Fitting an antibody to YtxJ

How does an antibody grip a surface where charged groups, histidines and exposed backbone lie among a few greasy side chains? Every polar group it covers gives up water and needs a partner in return. This site on YtxJ, a bacillithiol system redox-active protein from Bacillales, poses that problem to an antibody Fv. All structures and effects on binding here are a prediction model's presumably sensible guesses, and none is a measurement.

Target: MKGYEEVTSVNQWKDILEESKKQQVLLLKHSTTCPVSAHAYREFTSFDSPIKTYLVKVIESRAVSNEIGNDLAIRHESPQVFLITNGNAIWSASHWKITKKEMEKAVESI

Starting Fv: VH: QVQLVQSGAEVKKPGASVKVSCKGSGYTFIDYATHWVRQAPGQRLEWIGEIILHDAFIKYNQKFKGRVTLTVDISASTAYMELSSLRSEDTAVYYCARMEAMSWEVPGMDIWGQGTLVTVSS VL: DVVMTQSPLSLPVTPGEPASISCRSSQSLQDSPGDDKLNWYLQKPGQSPQLLIYGASNRFSGVPDRFSGSGSGTDFTLKISRVEAEDVGVYYCMQNVYHPPTFGQGTKVEIK

The predicted pose of the binder on its target:
Amino acid sequence: MKGYEEVTSVNQWKDILEESKKQQVLLLKHSTTCPVSAHAYREFTSFDSPIKTYLVKVIESRAVSNEIGNDLAIRHESPQVFLITNGNAIWSASHWKITKKEMEKAVESI
Amino acid sequence: QVQLVQSGAEVKKPGASVKVSCKGSGYTFIDYATHWVRQAPGQRLEWIGEIILHDAFIKYNQKFKGRVTLTVDISASTAYMELSSLRSEDTAVYYCARMEAMSWEVPGMDIWGQGTLVTVSS
Amino acid sequence: DVVMTQSPLSLPVTPGEPASISCRSSQSLQDSPGDDKLNWYLQKPGQSPQLLIYGASNRFSGVPDRFSGSGSGTDFTLKISRVEAEDVGVYYCMQNVYHPPTFGQGTKVEIK
């Protein structure tokens, strides 16, 4: 079981942004062709998240990935994970810093 | 040895376009992003855009309002930057630089090209 | 855009003296999504920029240990413990967290 919902359309992303005004969400930008992203994916899926959790595949869903970067005003990276509240990224991590431990710390500090 | 070699200096008139090449050697080209940065005389460095090969990502500084196009020829290990509708304020030295895009152990532009002077004069 | 502000803009030094360069960002590089992606570059006269420090405090390979970076959030510092003649040039900080990446004005270090 993956423990996340994949985002494949801009409309889904806009709905997630609205949801973030009511509760926090976690979202991973994932590159299916990158070993660093494969590691981040293992960490992400091993994290038993207490909040709604989403994933976007940056190559397969390029329009969604671009819209996320525009809406959050954050430089694109892959892999990259966001903790989103009230339409803003309040924490993120990229590359080798995407670990279960760091995601646990970020979610708990709220 | 790892290096980026850029095309030679160019003199252009306002309204023209310029295309600067940046050939990488001594490393696995697709493992890196190529960034473009310019420096007008006496001014700070200004980021133009980047292209990340492994996830086909391209991003531009909006300051250029769609006047810049980044491309690559993977088989030639060469990146290109084209700037159109040139103005006198586009007179600058244009640099390419690489940044790790896979491992991300060093999140910085570690190798730079020698620079290409583009002069726009009427 | 995030504005990066360096101080001083001109720094004449005597060889062997320490030098310190400040860089301040208009937004915290820590508050939004993760790392302090603050880099320092040196552009020697007539040369391309070269990476000195990444991640606020990490020396790039081959950079002498007289260079050090520190700081977090909005305030960052580059120090040169003993300036040498080869250290002359313009020093730039750069943030790489927010789009677009932006550079400071530069600090010209020169021998007086």
């Amino acid at each position: 079981m993956k423990g996340y919902e994949e985002v494949t359309s801009v409309n889904q992303w806009k709905d997630i942004l609205e949801e973030s005004k009511k509760q926090q969400v976690l979202l991973l930008k994932h590159s299916t062709t990158c070993p660093v992203s494969a590691h981040a994916y293992r960490e992400f899926t091993s994290f038993d998240s207490p909040i709604k959790t989403y994933l976007v595949k940056v190559i397969e869903s390029r329009a969604v990935s671009n819209e996320i970067g525009n809406d959050l005003a954050i430089r694109h990276e892959s892999p990259q994970v966001f903790l989103i509240t009230n339409g803003n990224a309040i924490w993120s991590a990229s590359h080798w810093k995407i670990t279960k431990k760091e995601m646990e710390k970020a979610v708990e500090s709220i | 040895q790892v290096q980026l070699v850029q095309s030679g200096a160019e003199v252009k008139k306002p309204g023209a376009s310029v295309k600067v090449s940046c050939k990488g050697s001594g490393y696995t080209f697709i493992d890196y992003a190529t960034h473009w940065v310019r420096q007008a005389p006496g001014q700070r460095l200004e980021w133009i855009g980047e292209i990340i090969l492994h996830d086909a990502f391209i991003k531009y500084n909006q300051k250029f309002k769609g006047r810049v196009t980044l491309t690559v020829d993977i088989s030639a290990s060469t990146a290109y930057m084209e700037l159109s509708s040139l103005r006198s304020e586009d007179t600058a030295v244009y640099y390419c630089a690489r940044m790790e895009a896979m491992s991300w152990e060093v999140p910085g532009m570690d190798i730079w090209g020698q620079g290409t002077l583009v002069t726009v004069s009427s | 855009d995030v504005v990066m502000t360096q101080s001083p803009l001109s720094l004449p030094v005597t060889p062997g003296e320490p030098a310190s360069i400040s860089c301040r960002s208009s937004q915290s590089l820590q508050d939004s999504p993760g790392d302090d992606k603050l880099n320092w570059y040196l552009q020697k006269p007539g040369q391309s920029p070269q990476l000195l420090i990444y991640g606020a405090s990490n020396r790039f390979s081959g950079v002498p240990d007289r260079f050090s970076g520190s700081g977090s959030g909005t305030d960052f510092t580059l120090k040169i413990s003993r300036v040498e003649a080869e250290d002359v040039g313009v020093y730039y900080c750069m943030q790489n967290v927010y789009h677009p990446p932006t550079f400071g004005q530069g600090t010209k270090v020169e021998i007086k």

Numbering runs sequentially along each chain and follows no antibody scheme. Binder residues carry VH or VL, and all others belong to the target. Each candidate is compared with the parent, the best design so far.

What happens with VH H54→P + VL V97→L? The CDR-H2 histidine rests against C34 and hydrogen-bonds to T33 through its backbone, while the CDR-L3 valine pairs backbones with R75. Predicted affinity decreases, and the complex has no reliable arrangement. Proline may disturb the loop's backbone, but the two mutations cannot be judged separately.

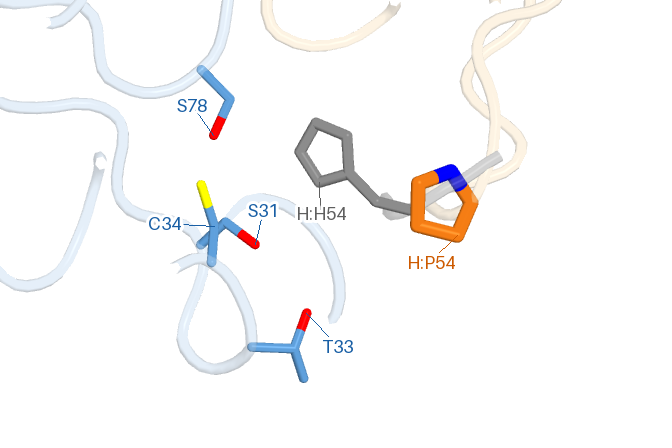
VH H54→P near T33 and C34, with the old side chain gray, the new one orange and target residues blue. In every panel, a dashed line is a polar contact in that particular model; the text counts only contacts that most of the models share.

How does VH F57→L fare, where the CDR-H2 ring lies against R62 and H76? It underperforms in silico and cannot be placed with confidence. Leucine is still hydrophobic, but perhaps these flat target groups prefer a flat partner.

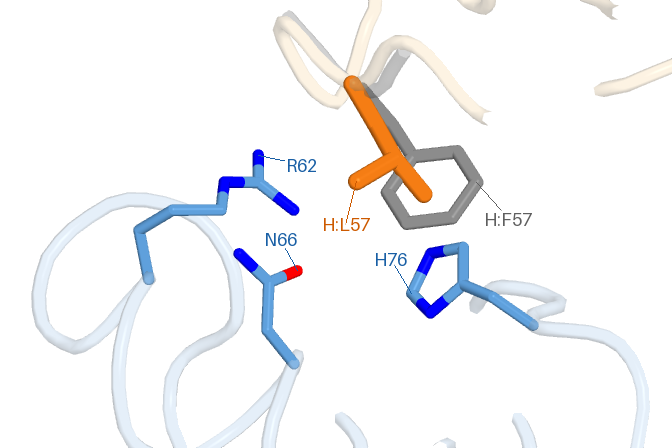
VH F57→L beside R62, N66 and H76.

What about reversing a charge with VH D55→R? This CDR-H2 aspartate touches V58 and I59, hydrogen-bonds to H76 and S78, and holds R62 by a salt bridge and a backbone hydrogen bond. Predicted binding is reduced, and the docking becomes uncertain. A longer, positive side chain probably crowds this spot and repels R62.

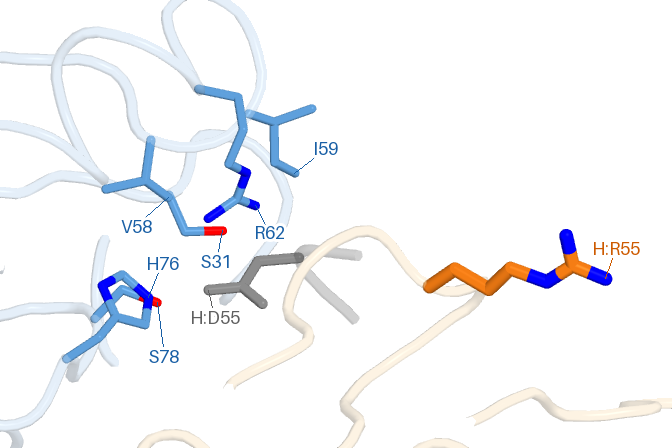
VH D55→R overlaid on the parent's pose, near R62, H76 and S78.

And VH D55→N, which offers R62, H76 and S78 a similar shape without the charge? It is computed to be unfavorable, again with no dependable structure. Since size hardly changes, the carboxylate itself seems to matter.

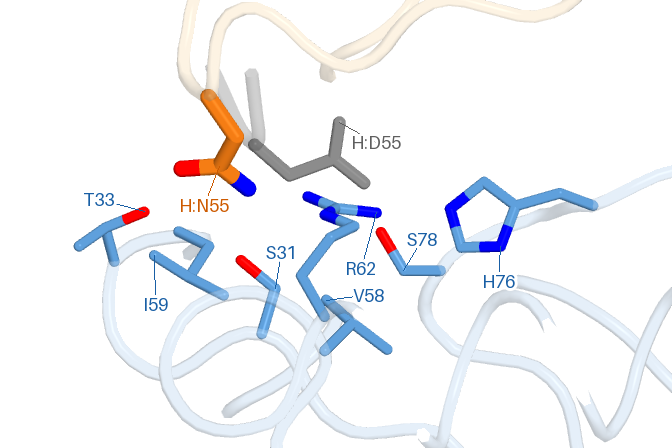
VH D55→N overlaid on the parent's pose, among V58, I59, R62, H76 and S78.

What follows from VH D55→N + VL Y98→H, which also replaces the CDR-L3 tyrosine lying on I74? Predicted affinity decreases, and no clear binding geometry emerges. The missing carboxylate could account for this, leaving the histidine's effect unknown.

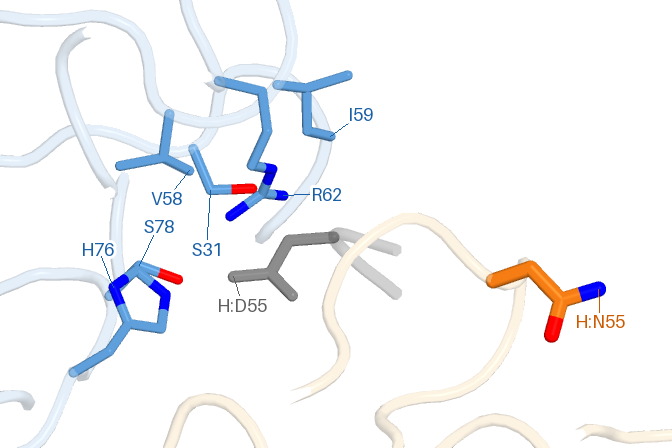
The VH D55→N half of the pair, overlaid on the parent's pose near R62 and H76.

What does VL H99→S do, where the CDR-L3 histidine only grazes A73 and R75? Predicted binding is improved, and this candidate becomes the parent. The serine's backbone now hydrogen-bonds to that of A73, plausibly because a smaller side chain lets the loop settle closer.

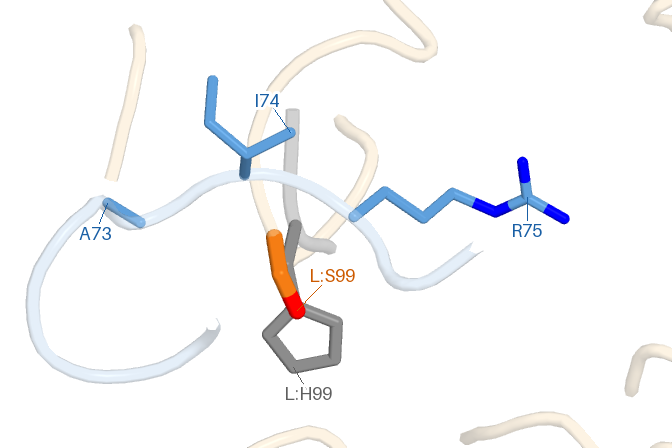
VL H99→S beside A73, I74 and R75.

How about VL P33→N in CDR-L1, where the proline in this parent just brushes W91? The candidate underperforms in silico, and its placement is unresolved. So faint a contact explains little, but proline may be holding the loop in shape.

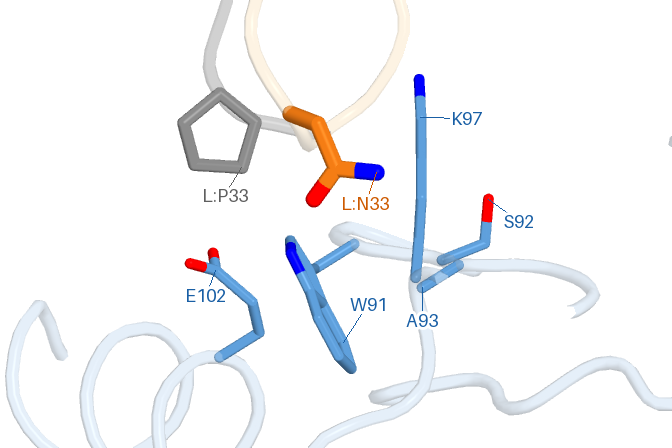
VL P33→N near W91, S92 and K97.

What if VL S99→W puts a large ring on the residue paired with the A73 backbone? Predicted affinity decreases sharply, with no trustworthy complex to inspect. The bulk probably prevents the close approach that serine allows.

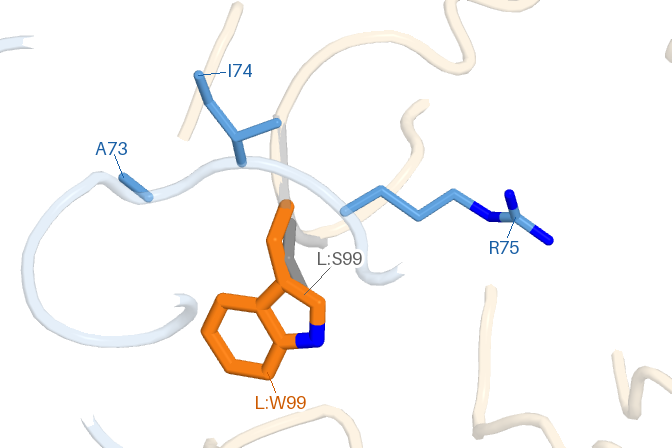
VL S99→W beside A73, I74 and R75.

How does VL P33→V compare, putting a branched hydrocarbon where proline skims W91? It is computed to be unfavorable. Yet valine lies against K97 and E102, and neighboring VL S32 gains hydrogen bonds with W91 and S92. These contacts do not explain the loss, though both replacements fit the idea that proline's rigidity is useful.

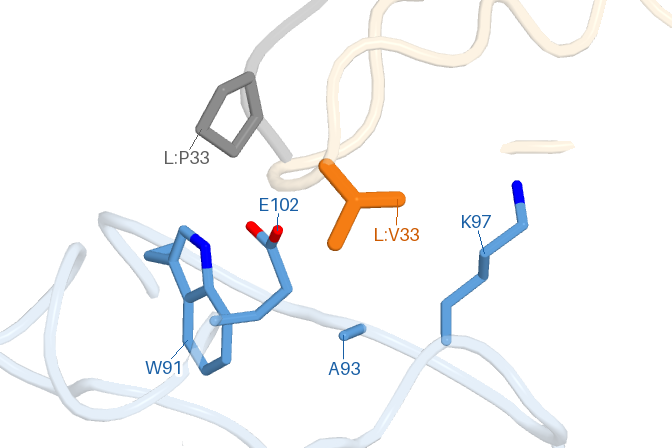
VL P33→V near W91, K97 and E102.

What comes of VH W104→F, given that this CDR-H3 tryptophan has no lasting target contact in the parent? Predicted binding is essentially unchanged, so the parent stays. Phenylalanine meets H95, VL P33 gains contact with I74, A89 and S92, and VL S32 leaves W91. The rearrangement apparently brings no net benefit.

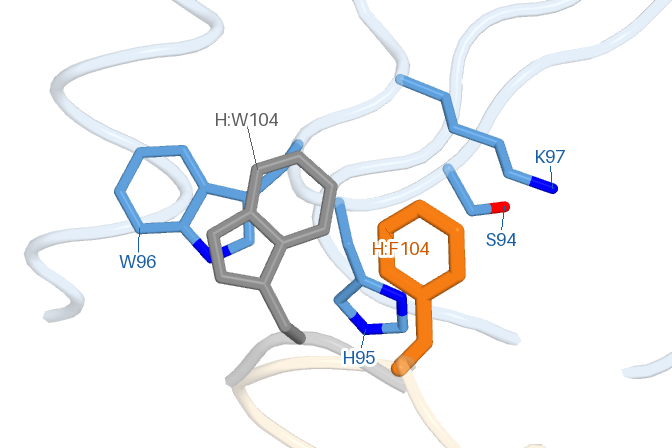
VH W104→F near H95, W96 and K97.

And VH W104→P + VL V97→L, changing that same tryptophan along with the valine paired with the R75 backbone? Predicted affinity increases greatly, and both mutations pass into the parent. Proline sits against H95, which gains a hydrogen bond from the VH A101 backbone. Leucine keeps the R75 bond and reaches I74, while VH F57 slips off R62. Proline may set CDR-H3 in a suitable shape while leucine covers hydrophobic surface, but neither is tested alone, so the credit belongs to the pair.

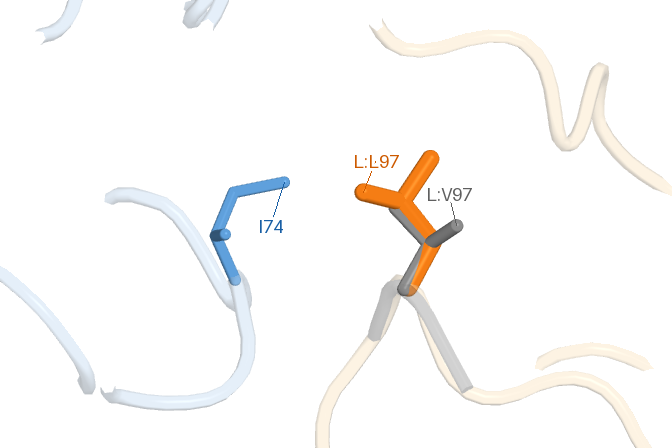
VL V97→L beside I74.

What is the effect of VH F57→L + VL D35→N? The ring now rests on H76, and the CDR-L1 aspartate forms a salt bridge with K97. Predicted binding is greatly reduced, and the model cannot settle on a pose. Giving up both an aromatic face and a charge pair may compound the cost.

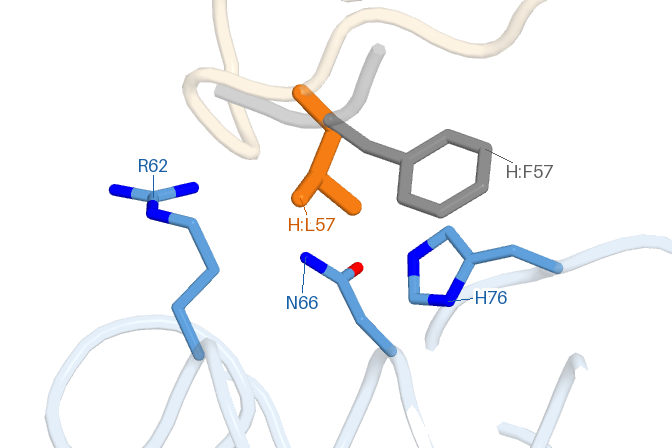
The VH F57→L half of the pair, near R62, N66 and H76.

Where does VH K59→D + VL Y98→R lead? The CDR-H2 lysine hydrogen-bonds to N70, and the tyrosine covers A73 and I74. This candidate underperforms in silico. Aspartate finds no stable partner, while arginine touches A73 and bonds to the L72 backbone but leaves I74. VH F57 regains R62, yet VL S99 loses its bond with A73. The losses presumably outweigh the gains, though neither mutation can be singled out.

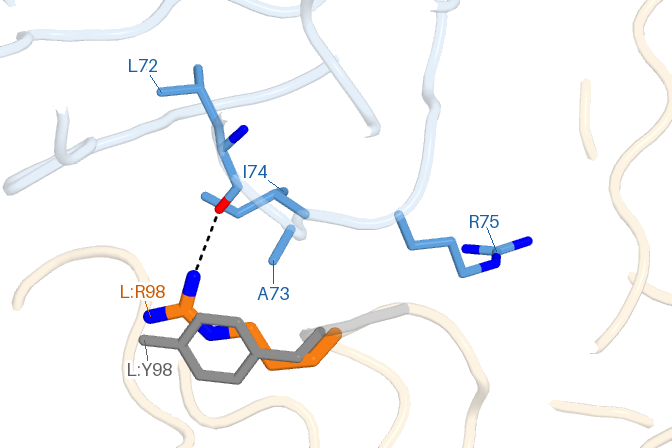
VL Y98→R beside L72, A73 and I74.

What if VH F57→D offers H76 a carboxylate in place of the ring lying against it? The change is computed to be strongly unfavorable. Aspartate nevertheless touches H76 and hydrogen-bonds to it, the VH A56 backbone bonds to R62, and VH K59 moves from N70 to N66 and H76. The new bonds may not repay the cost of removing the ring and stripping water from a charge.

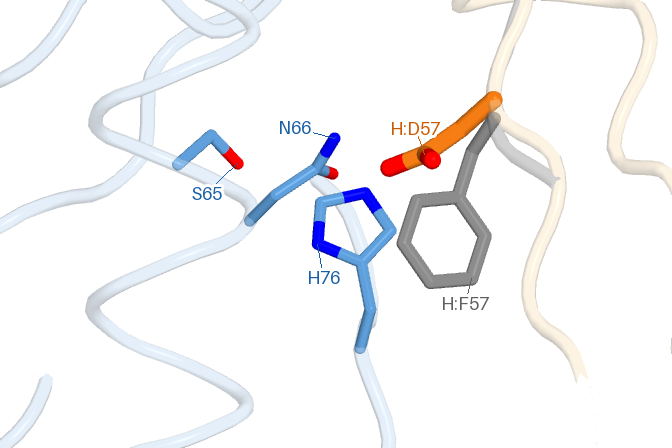
VH F57→D near S65, N66 and H76.

How does VL D31→I fare, where the CDR-L1 aspartate pairs backbones with S92? It outperforms the parent in silico and takes its place. Isoleucine preserves that bond and adds packing against W91 and S92. A hydrophobic side chain likely suits this strand better than a charge with no partner.

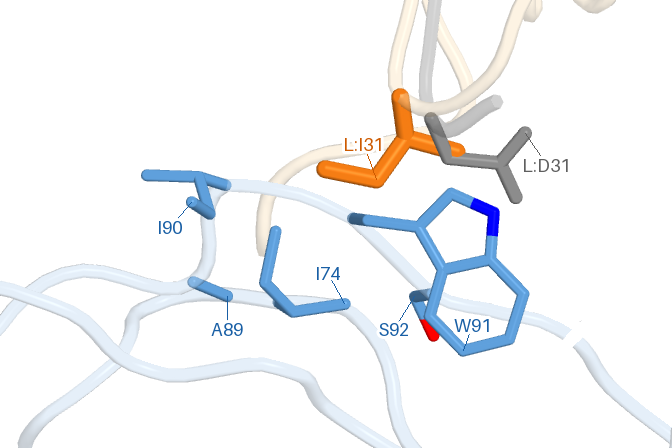
VL D31→I near I74, W91 and S92.

What do we expect from VH F57→V + VL S99→R, replacing the ring on H76 and the serine bonded to A73? Predicted affinity decreases steeply. Valine still touches H76, and arginine keeps the A73 bond while adding others to G69 and N70. CDR-H3 gains contact with C34 and W96, but VH K59 trades N70 for N66, VL L97 leaves I74, and VL Y98 leaves A73. The missing ring and the loosened CDR-L3 packing may both contribute.

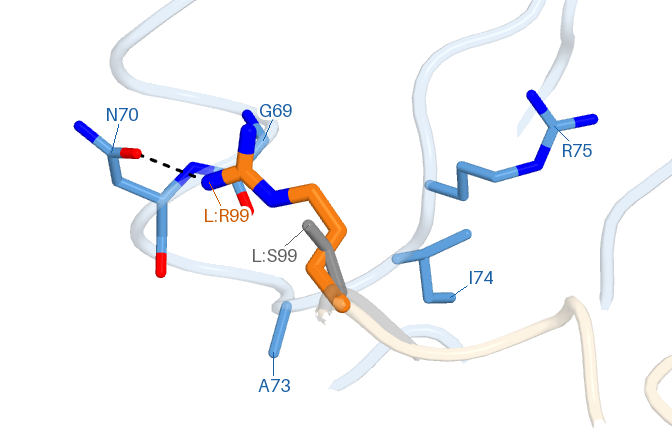
VL S99→R near G69, N70 and A73.

The best design overall carries VH W104→P + VL D31→I + VL V97→L + VL H99→S. Its interface is modelled with confidence, and it far outperforms the start in silico.

Final Fv: VH: QVQLVQSGAEVKKPGASVKVSCKGSGYTFIDYATHWVRQAPGQRLEWIGEIILHDAFIKYNQKFKGRVTLTVDISASTAYMELSSLRSEDTAVYYCARMEAMSPEVPGMDIWGQGTLVTVSS VL: DVVMTQSPLSLPVTPGEPASISCRSSQSLQISPGDDKLNWYLQKPGQSPQLLIYGASNRFSGVPDRFSGSGSGTDFTLKISRVEAEDVGVYYCMQNLYSPPTFGQGTKVEIK

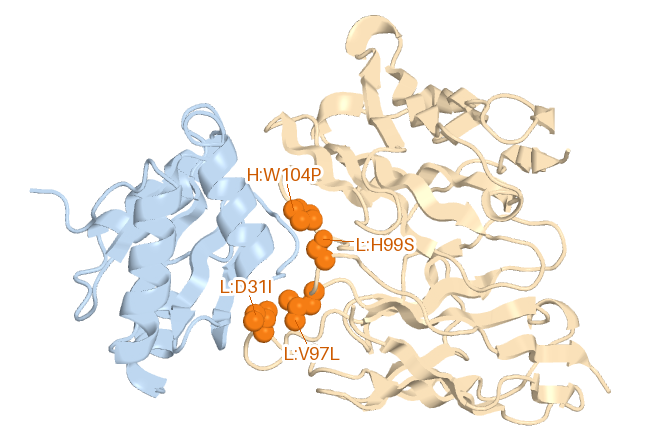
The final complex, with the target pale blue, the binder pale orange and side chains that differ from the start as orange spheres.

So what does this target want? Around R62 and H76, the predictions favor a carboxylate at VH 55 and an aromatic ring at VH 57. The best design also keeps VH K59 on N70 and an untested salt bridge from VH E50 to R75. Along A73 to R75, the predictions favor backbone pairing with CDR-L3 and a small residue at VL 99, with VL L97 and VL Y98 covering I74. Beside W91 they favor isoleucine at VL 31, with proline retained at VL 33. Proline at VH 104, against H95, is supported only together with VL L97.

They argue against neutralizing or reversing the charge at VH 55, removing the ring at VH 57, and adding bulk at VL 99. Extra hydrogen bonds alone are a poor guide, since the favored candidates gain their contacts while keeping the existing backbone pairing and the aromatic ring on H76.